Scientist: A glutamate lies among the oily helix side chains at this site on the target, a DoxX family protein from Solirubrobacterales. The binder is a nanobody, numbered sequentially rather than by an antibody scheme.

Target: MSLRDRAPDALAGVMGVVGSLHFVIPGTMAETIPSQLPYRRELVLVSGVVEVGTAIALRRRVPGAGRFAALTLLAIWPANIQMALDAGSGKHPGPADDKRLMWARVPLQLPLIWAALQADRPGARR

Starting binder: QVQLVESGGGLVQAGASLRLSCAASGSIIYIFPSWLGWYRQAPGKQRELVAAINTLDGSTNYADSVKGRFTISRDRAKNMVYLQMNSLKPEDTAVYYCNFYLLLPYHPAYSWGQGTQVTVSS

Co-folded model of the target and the binder:
């Protein structure tokens, strides 16, 4: 089994765990959503459903799940970029205020998106 | 939910000691790489790190201004984090916040306590 075949399964595991945490610690996760937005807790819960559902679809090899996962990760990426831009301002706690850590995390989104796209590549195992 | 409750603040004289306590509750605190720590915010200044401790390996990090005077410690069994503040200076006057930070793939999560006032008079 090649790396390209295993990557979507690894991503499904990650998304399943992170998505499930949306239901265990929804209030803590809502702290990262801009306070200007209404329904922050509900947004956390909805995104949790999307992430867990996407993880299941990847594990079951649903056609298009890889592209959907990639779109989901792209939608999340601007929030991570904004946190990196805010780093050093005192706005966010701990490592979230460290410019080096936050900017180092930004490109790490690319391997996750690549892993998602492997699920729908020509020749992907089904 | 991760919830944080600070206690132990107050008014003291320069040179005195205080011990801050933070009760941390939540099912996930010791499962993932995370940090518990203390931040402070003086009037008109940005919130700054004072000390942090890694929940998995216990490694510590201190601001240069408090090294040698402040000690962070934890009691994992009681879910408590402590900040022992010795040789207090008027410059240490601030609201002290307990903080939890959870590093997750593609987005972090964090929580703040409501803060406890420490005032050091000259």
């Amino acid at each position: 089994m090649s790396l390209r075949d295993r990557a979507p399964d690894a991503l499904a595991g990650v998304m399943g765990v992170v998505g499930s945490l949306h239901f265990v610690i929804p209030g803590t996760m809502a702290e990262t959503i801009p306070s200007q937005l209404p329904y922050r807790r509900e947004l956390v819960l909805v995104s949790g459903v999307v992430e867990v559902g996407t993880a299941i679809a990847l594990r079951r090899r649903v056609p298009g799940a890889g592209r959907f996962a990639a779109l989901t990760l792209l939608a999340i990426w601007p929030a991570n970029i904004q946190m990196a831009l805010d780093a050093g301002s005192g706005k966010h706690p701990g490592p979230a205020d460290d410019k080096r850590l936050m900017w180092a995390r930004v490109p790490l989104q690319l391997p996750l998106i690549w892993a998602a796209l492997q699920a729908d590549r020509p020749g992907a195992r089904r | 939910q991760v919830q944080l409750v600070e206690s132990g603040g107050g008014l003291v004289q320069a040179g005195a000691s205080l011990r801050l306590s933070c009760a941390a509750s939540g099912s996930i605190i010791y499962i993932f790489p995370s940090w518990l720590g203390w931040y402070r915010q003086a009037p008109g200044k940005q919130r700054e790190l004072v000390a942090a401790i890694n929940t998995l390996d216990g490694s510590t990090n201190y601001a240069d201004s408090v090294k040698g005077r402040f000690t962070i410690s934890r009691d994992r069994a009681k879910n408590m984090v402590y900040l022992q503040m010795n040789s207090l200076k008027p410059e240490d006057t601030a609201v002290y916040y307990c903080n939890f930070y959870l590093l997750l793939p593609y987005h972090p999560a964090y929580s703040w306590g409501q803060g406890t006032q420490v005032t050091v008079s000259s």

How do they meet?

Colleague: Every structure and binding change here is computed, not observed. Binder Y106, in CDR3, hydrogen-bonds to that glutamate, target E51, amid target M15, V18, L73, I76 and L112. Other binder residues meet the target's loop around P93. Each trial is compared with the baseline, the best design so far.

Scientist: What's the verdict on binder substitutions S27G and L104E?

Colleague: Detrimental, by prediction. S27 in CDR1 only grazes target V24, while L104 in CDR3 rests against target L21. The variant has no reliable placement, perhaps because a charge suits that oily neighbor poorly, though glycine could contribute.

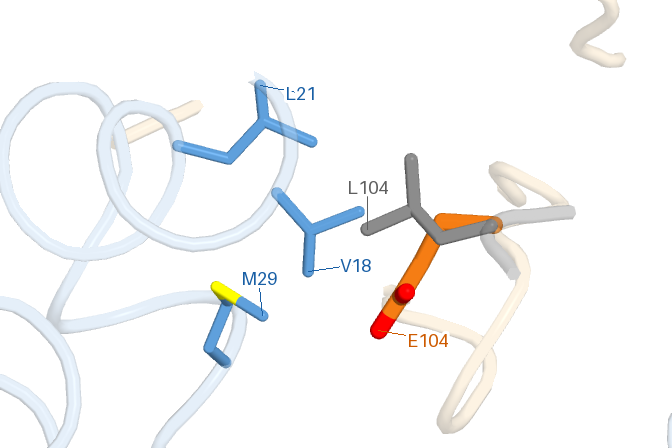
L104E near target V18, L21 and M29, with the old side chain gray, the new one orange and target residues blue. Only one of the repeated predictions is pictured each time, with dashes for its possible hydrogen bonds; some don't hold up in repeat predictions, and the text doesn't count them.

Scientist: Is L104F with S111K an improvement?

Colleague: No, a predicted step backward. S111 in CDR3 only brushes target T28, and the variant's position is uncertain. Phenylalanine keeps position 104 hydrophobic but may fit badly; the lysine could also be responsible.

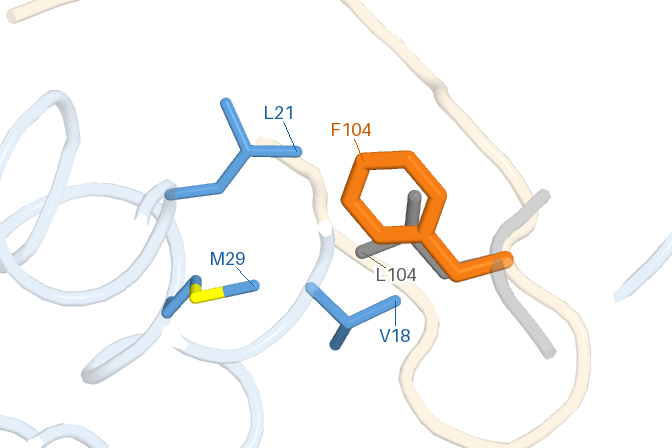
L104F near target V18, L21 and M29.

Scientist: Suppose I claim F32A with N99Q binds better.

Colleague: I disagree; the prediction is about equal, so the baseline stays. In CDR1, alanine gives up F32's contacts with target V17 and L21, while CDR3 position 99 still touches target P93. F32's contacts may be dispensable.

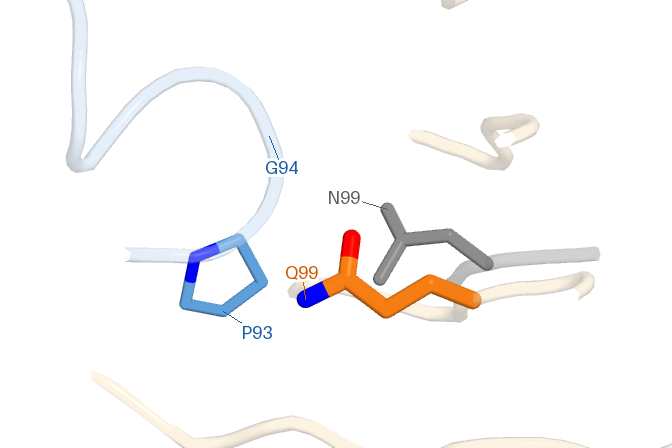
N99Q near target P93 and G94.

Scientist: Is binding preserved, improved or reduced following F32L and Y101F?

Colleague: Preserved in the model, and neither is adopted. Leucine still reaches target L21. In CDR3, phenylalanine lies against target P95 and A96 as tyrosine does, suggesting the hydroxyl matters little.

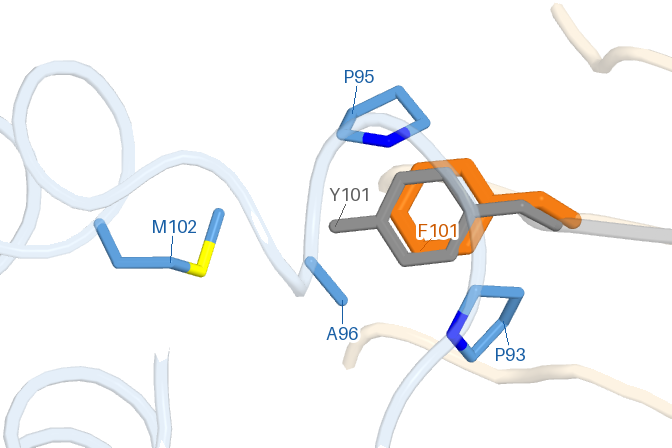
Y101F near target P93, P95, A96 and M102.

Scientist: Your verdict on Y110D?

Colleague: Computed to be detrimental. This CDR3 tyrosine touches target E31, T32, H92 and P93, and hydrogen-bonds to H92. Aspartate leaves no dependable arrangement, plausibly because it removes nonpolar surface and puts negative charge near E31.

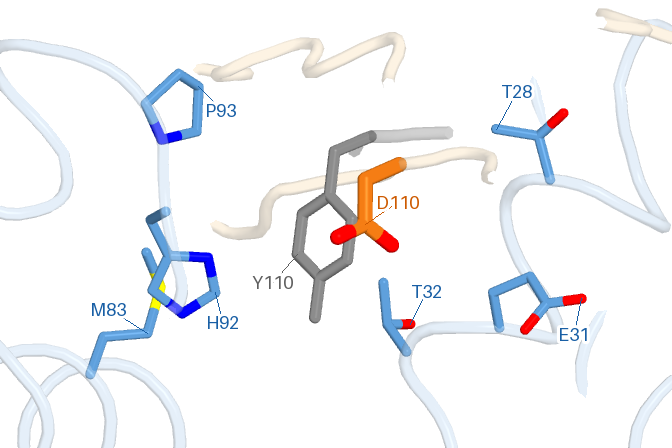
Y110D near target E31, T32, H92 and P93.

Scientist: Does N99V with L103D improve on the baseline?

Colleague: Yes, a predicted improvement, and both carry forward. Valine keeps the contact with target P93. In CDR3, L103 hardly reaches target R105, but aspartate forms a salt bridge with it. Binder H107 also gains a hydrogen bond to target H22. Charge pairing is an attractive explanation, but neither substitution is tested alone.

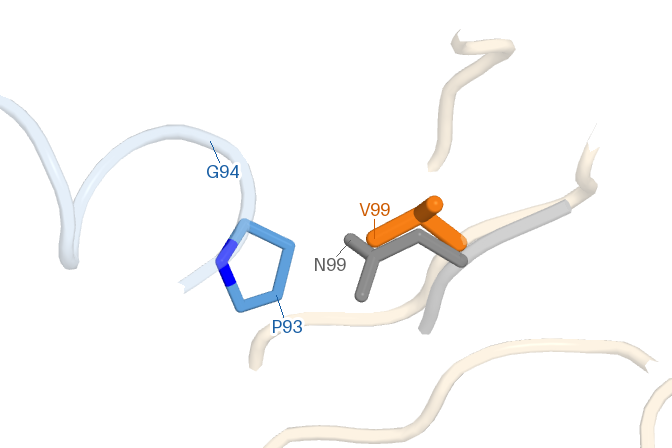
N99V near target P93 and G94.

Scientist: Say Y101I with Y110V binds better. Do you agree?

Colleague: No, it is expected to bind far worse. Both tyrosines lean on the target's stretch from H92 to A96, and the variant cannot be placed with confidence. Shorter side chains, branched near the backbone, may cover it poorly.

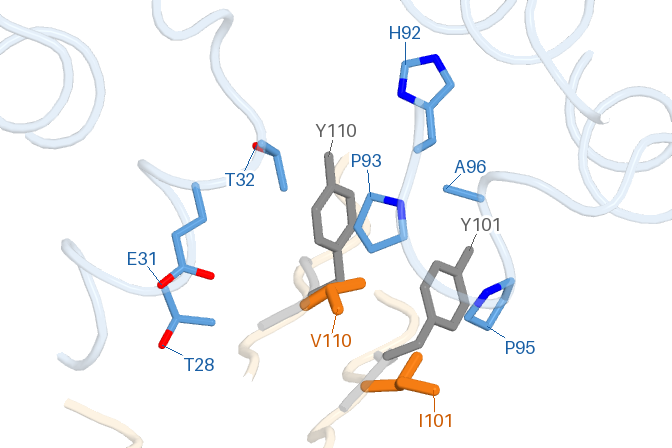
Y101I and Y110V near target H92, P93, P95 and A96.

Scientist: What happens to binding with W35Y and H107P?

Colleague: Predicted binding is reduced. CDR1 position 35 loses target G94 and P95. In CDR3, proline gives up H107's hydrogen bond to target H22 and only skims other residues. Binder Y106 also loses its bond to target E51, so the loop may be distorted.

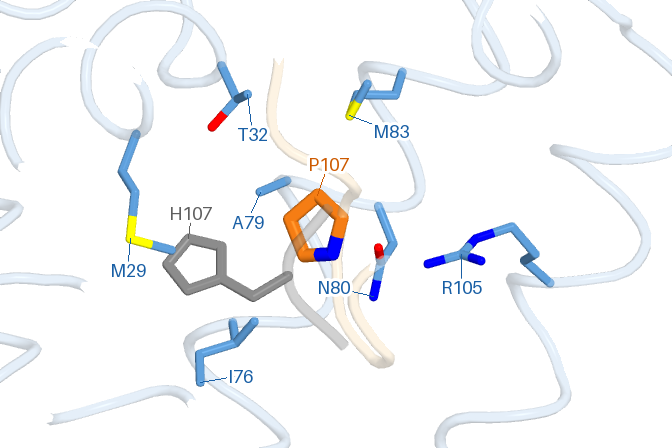
H107P near target I76, A79, N80, M83 and R105.

Scientist: And the verdict on Y106G with H107R?

Colleague: Detrimental, the model says. Glycine keeps the backbone hydrogen bond to target N80 but loses every side-chain contact, including target E51. Arginine bonds to target M29 and T32 instead of H22. Vacating the tyrosine's pocket probably costs something, though the effects aren't separated.

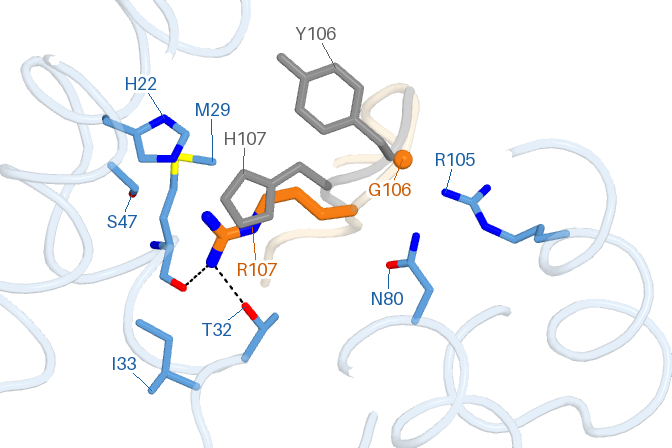
Y106G and H107R near target H22, M29, T32 and N80.

Scientist: Is F32Y with Y106Q an improvement?

Colleague: No, a large predicted step backward, with no trustworthy placement. Glutamine can hydrogen-bond but lacks a ring to fill the pocket around target E51. The new hydroxyl at binder position 32 might also suit target V17 and L21 poorly.

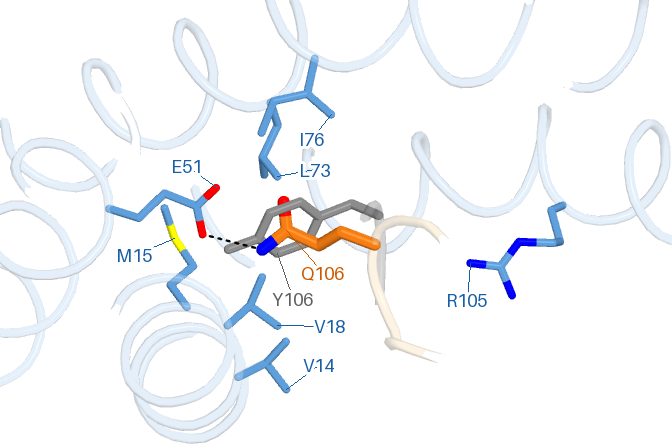
Y106Q near target M15, V18, E51, L73 and I76.

Scientist: Would you agree that Y101F with H107P binds better?

Colleague: No, it is computed to bind worse. Phenylalanine retains target P95 and A96, while proline loses target V18, H22 and M29. Y101F appeared in a neutral pair earlier, so suspicion falls on the proline.

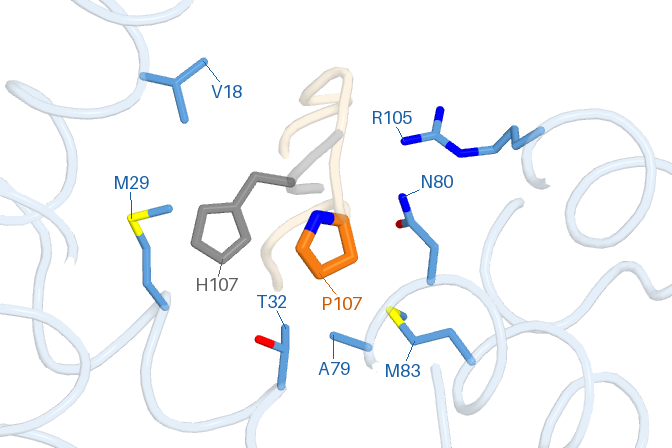
H107P near target V18, M29, N80 and M83.

Scientist: Is binding preserved, improved or reduced following Y110L?

Colleague: Improved, by prediction, giving a new baseline. Leucine gives up tyrosine's hydrogen bonds but still touches target H92 and P93, and its backbone now bonds to target T28. Binder H107 and P108 gain contacts with target I33 and T32, respectively. Leucine may let the loop settle closer while keeping enough nonpolar reach.

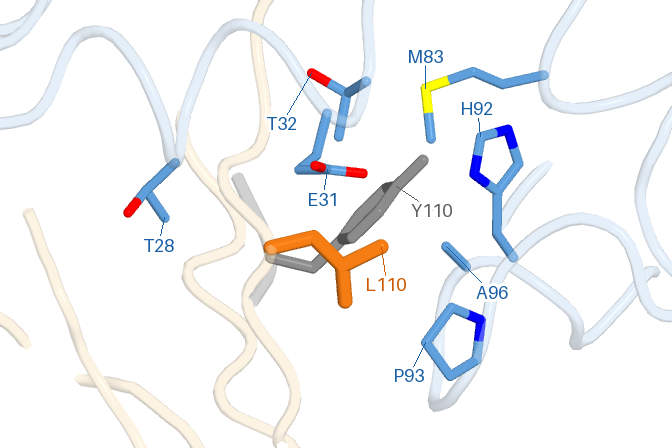
Y110L near target T28, E31, H92 and P93.

Scientist: What's the verdict on P33N with S34G?

Colleague: Beneficial in the model, so both join the baseline. Neither CDR1 position touches the target consistently, before or after, so contacts don't explain it. Altered loop flexibility is one possibility.

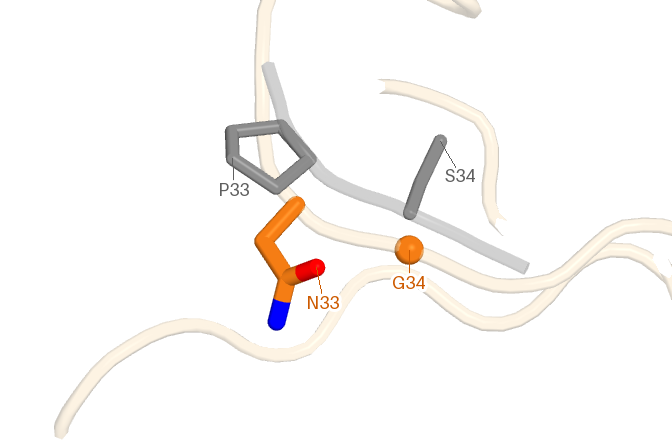
P33N and S34G, with no target residue close enough to draw.

Scientist: Is L104Y an improvement?

Colleague: No, predicted binding is far worse. Leucine sits against target L21, with its backbone bonded to target R105; tyrosine leaves the binder's placement unresolved. This single substitution, alongside the glutamate and phenylalanine variants, suggests a snug spot for an aliphatic side chain.

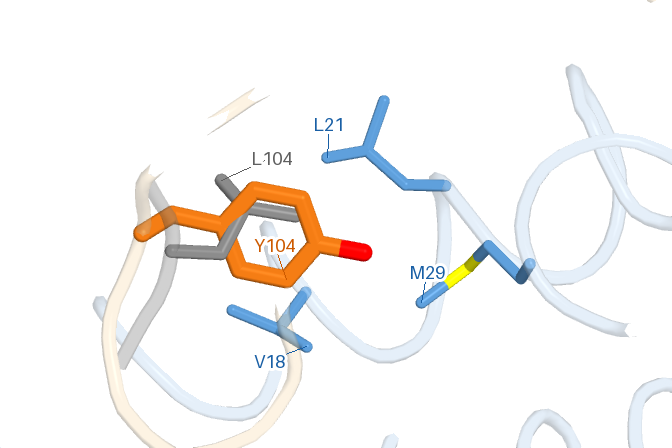
L104Y near target V18, L21 and M29.

Scientist: Suppose I28V with V99N binds better. Agree?

Colleague: I disagree; it is modelled to bind worse. CDR1 position 28 still touches target I25, and position 99 still touches target P93. Framework contacts shift, with binder V2 losing its bond to target T28. Both substitutions reduce nonpolar surface, which may matter, but neither is isolated.

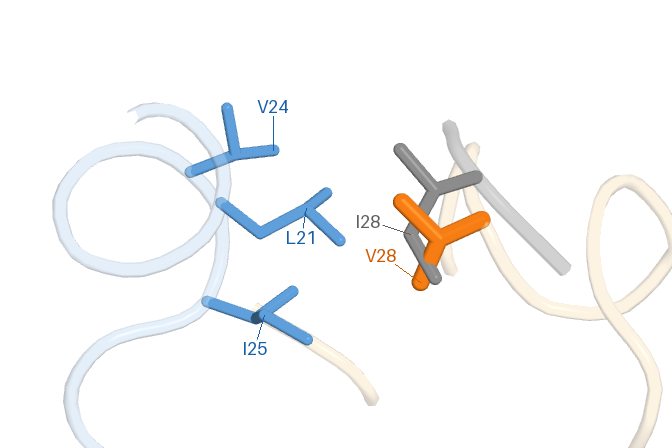
I28V near target L21, V24 and I25.

Scientist: How does binding fare with H107P and L110Y?

Colleague: Greatly reduced, by prediction. Proline loses histidine's hydrogen bonds to target H22, M29 and T32. Tyrosine regains its bonds to target E31 and H92 but loses the backbone link to T28. Undoing a helpful substitution probably compounds the loss of histidine.

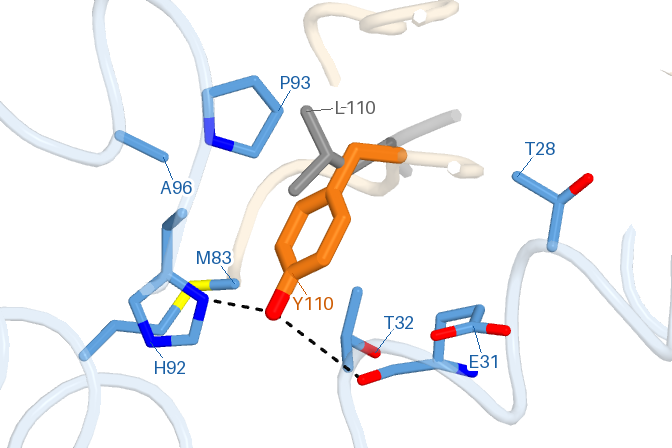
L110Y near target T28, E31, H92 and P93.

Scientist: Your verdict on H107P with L110E?

Colleague: Strongly detrimental in the prediction. Proline again forfeits histidine's hydrogen bonds. Glutamate touches target H92 and P93 and bonds to H92, but loses the T28 link. Its charge may also be unwelcome near target E31.

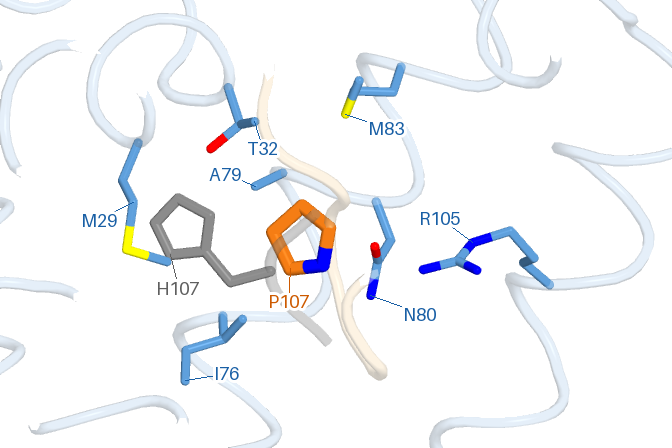
H107P near target T32, I76 and A79.

Scientist: Which design is best overall?

Colleague: The one carrying P33N, S34G, N99V, L103D and Y110L. It is predicted to bind far better than the start, with moderate confidence in the interface.

Its sequence: QVQLVESGGGLVQAGASLRLSCAASGSIIYIFNGWLGWYRQAPGKQRELVAAINTLDGSTNYADSVKGRFTISRDRAKNMVYLQMNSLKPEDTAVYYCVFYLDLPYHPALSWGQGTQVTVSS

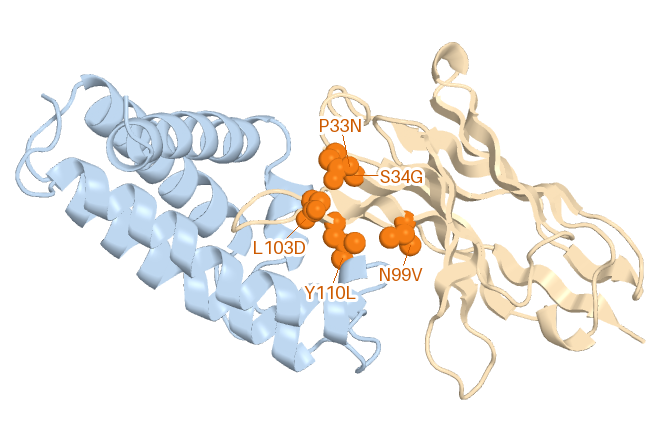
The whole final complex, with the target pale blue, the binder pale orange and side chains that differ from the start as orange spheres.

Scientist: So what does this target want from a binder?

Colleague: The predictions favor an interface carried by CDR3. Tyrosine at 106 fills the hydrophobic pocket and bonds to target E51, histidine at 107 bonds to target H22 and T32, and leucine at 104 meets target L21. Along the target's P93 stretch, they favor leucine at 110 and an aromatic ring at 101. Valine at 99 and aspartate at 103, opposite target R105, are supported as a pair, as are asparagine at 33 and glycine at 34. Position 32 seems to tolerate smaller side chains.

They argue most directly against tyrosine at 104 and aspartate at 110. On evidence from paired substitutions, they also discourage glutamate or phenylalanine at 104, removing the ring at 106, proline at 107, and valine or glutamate at 110.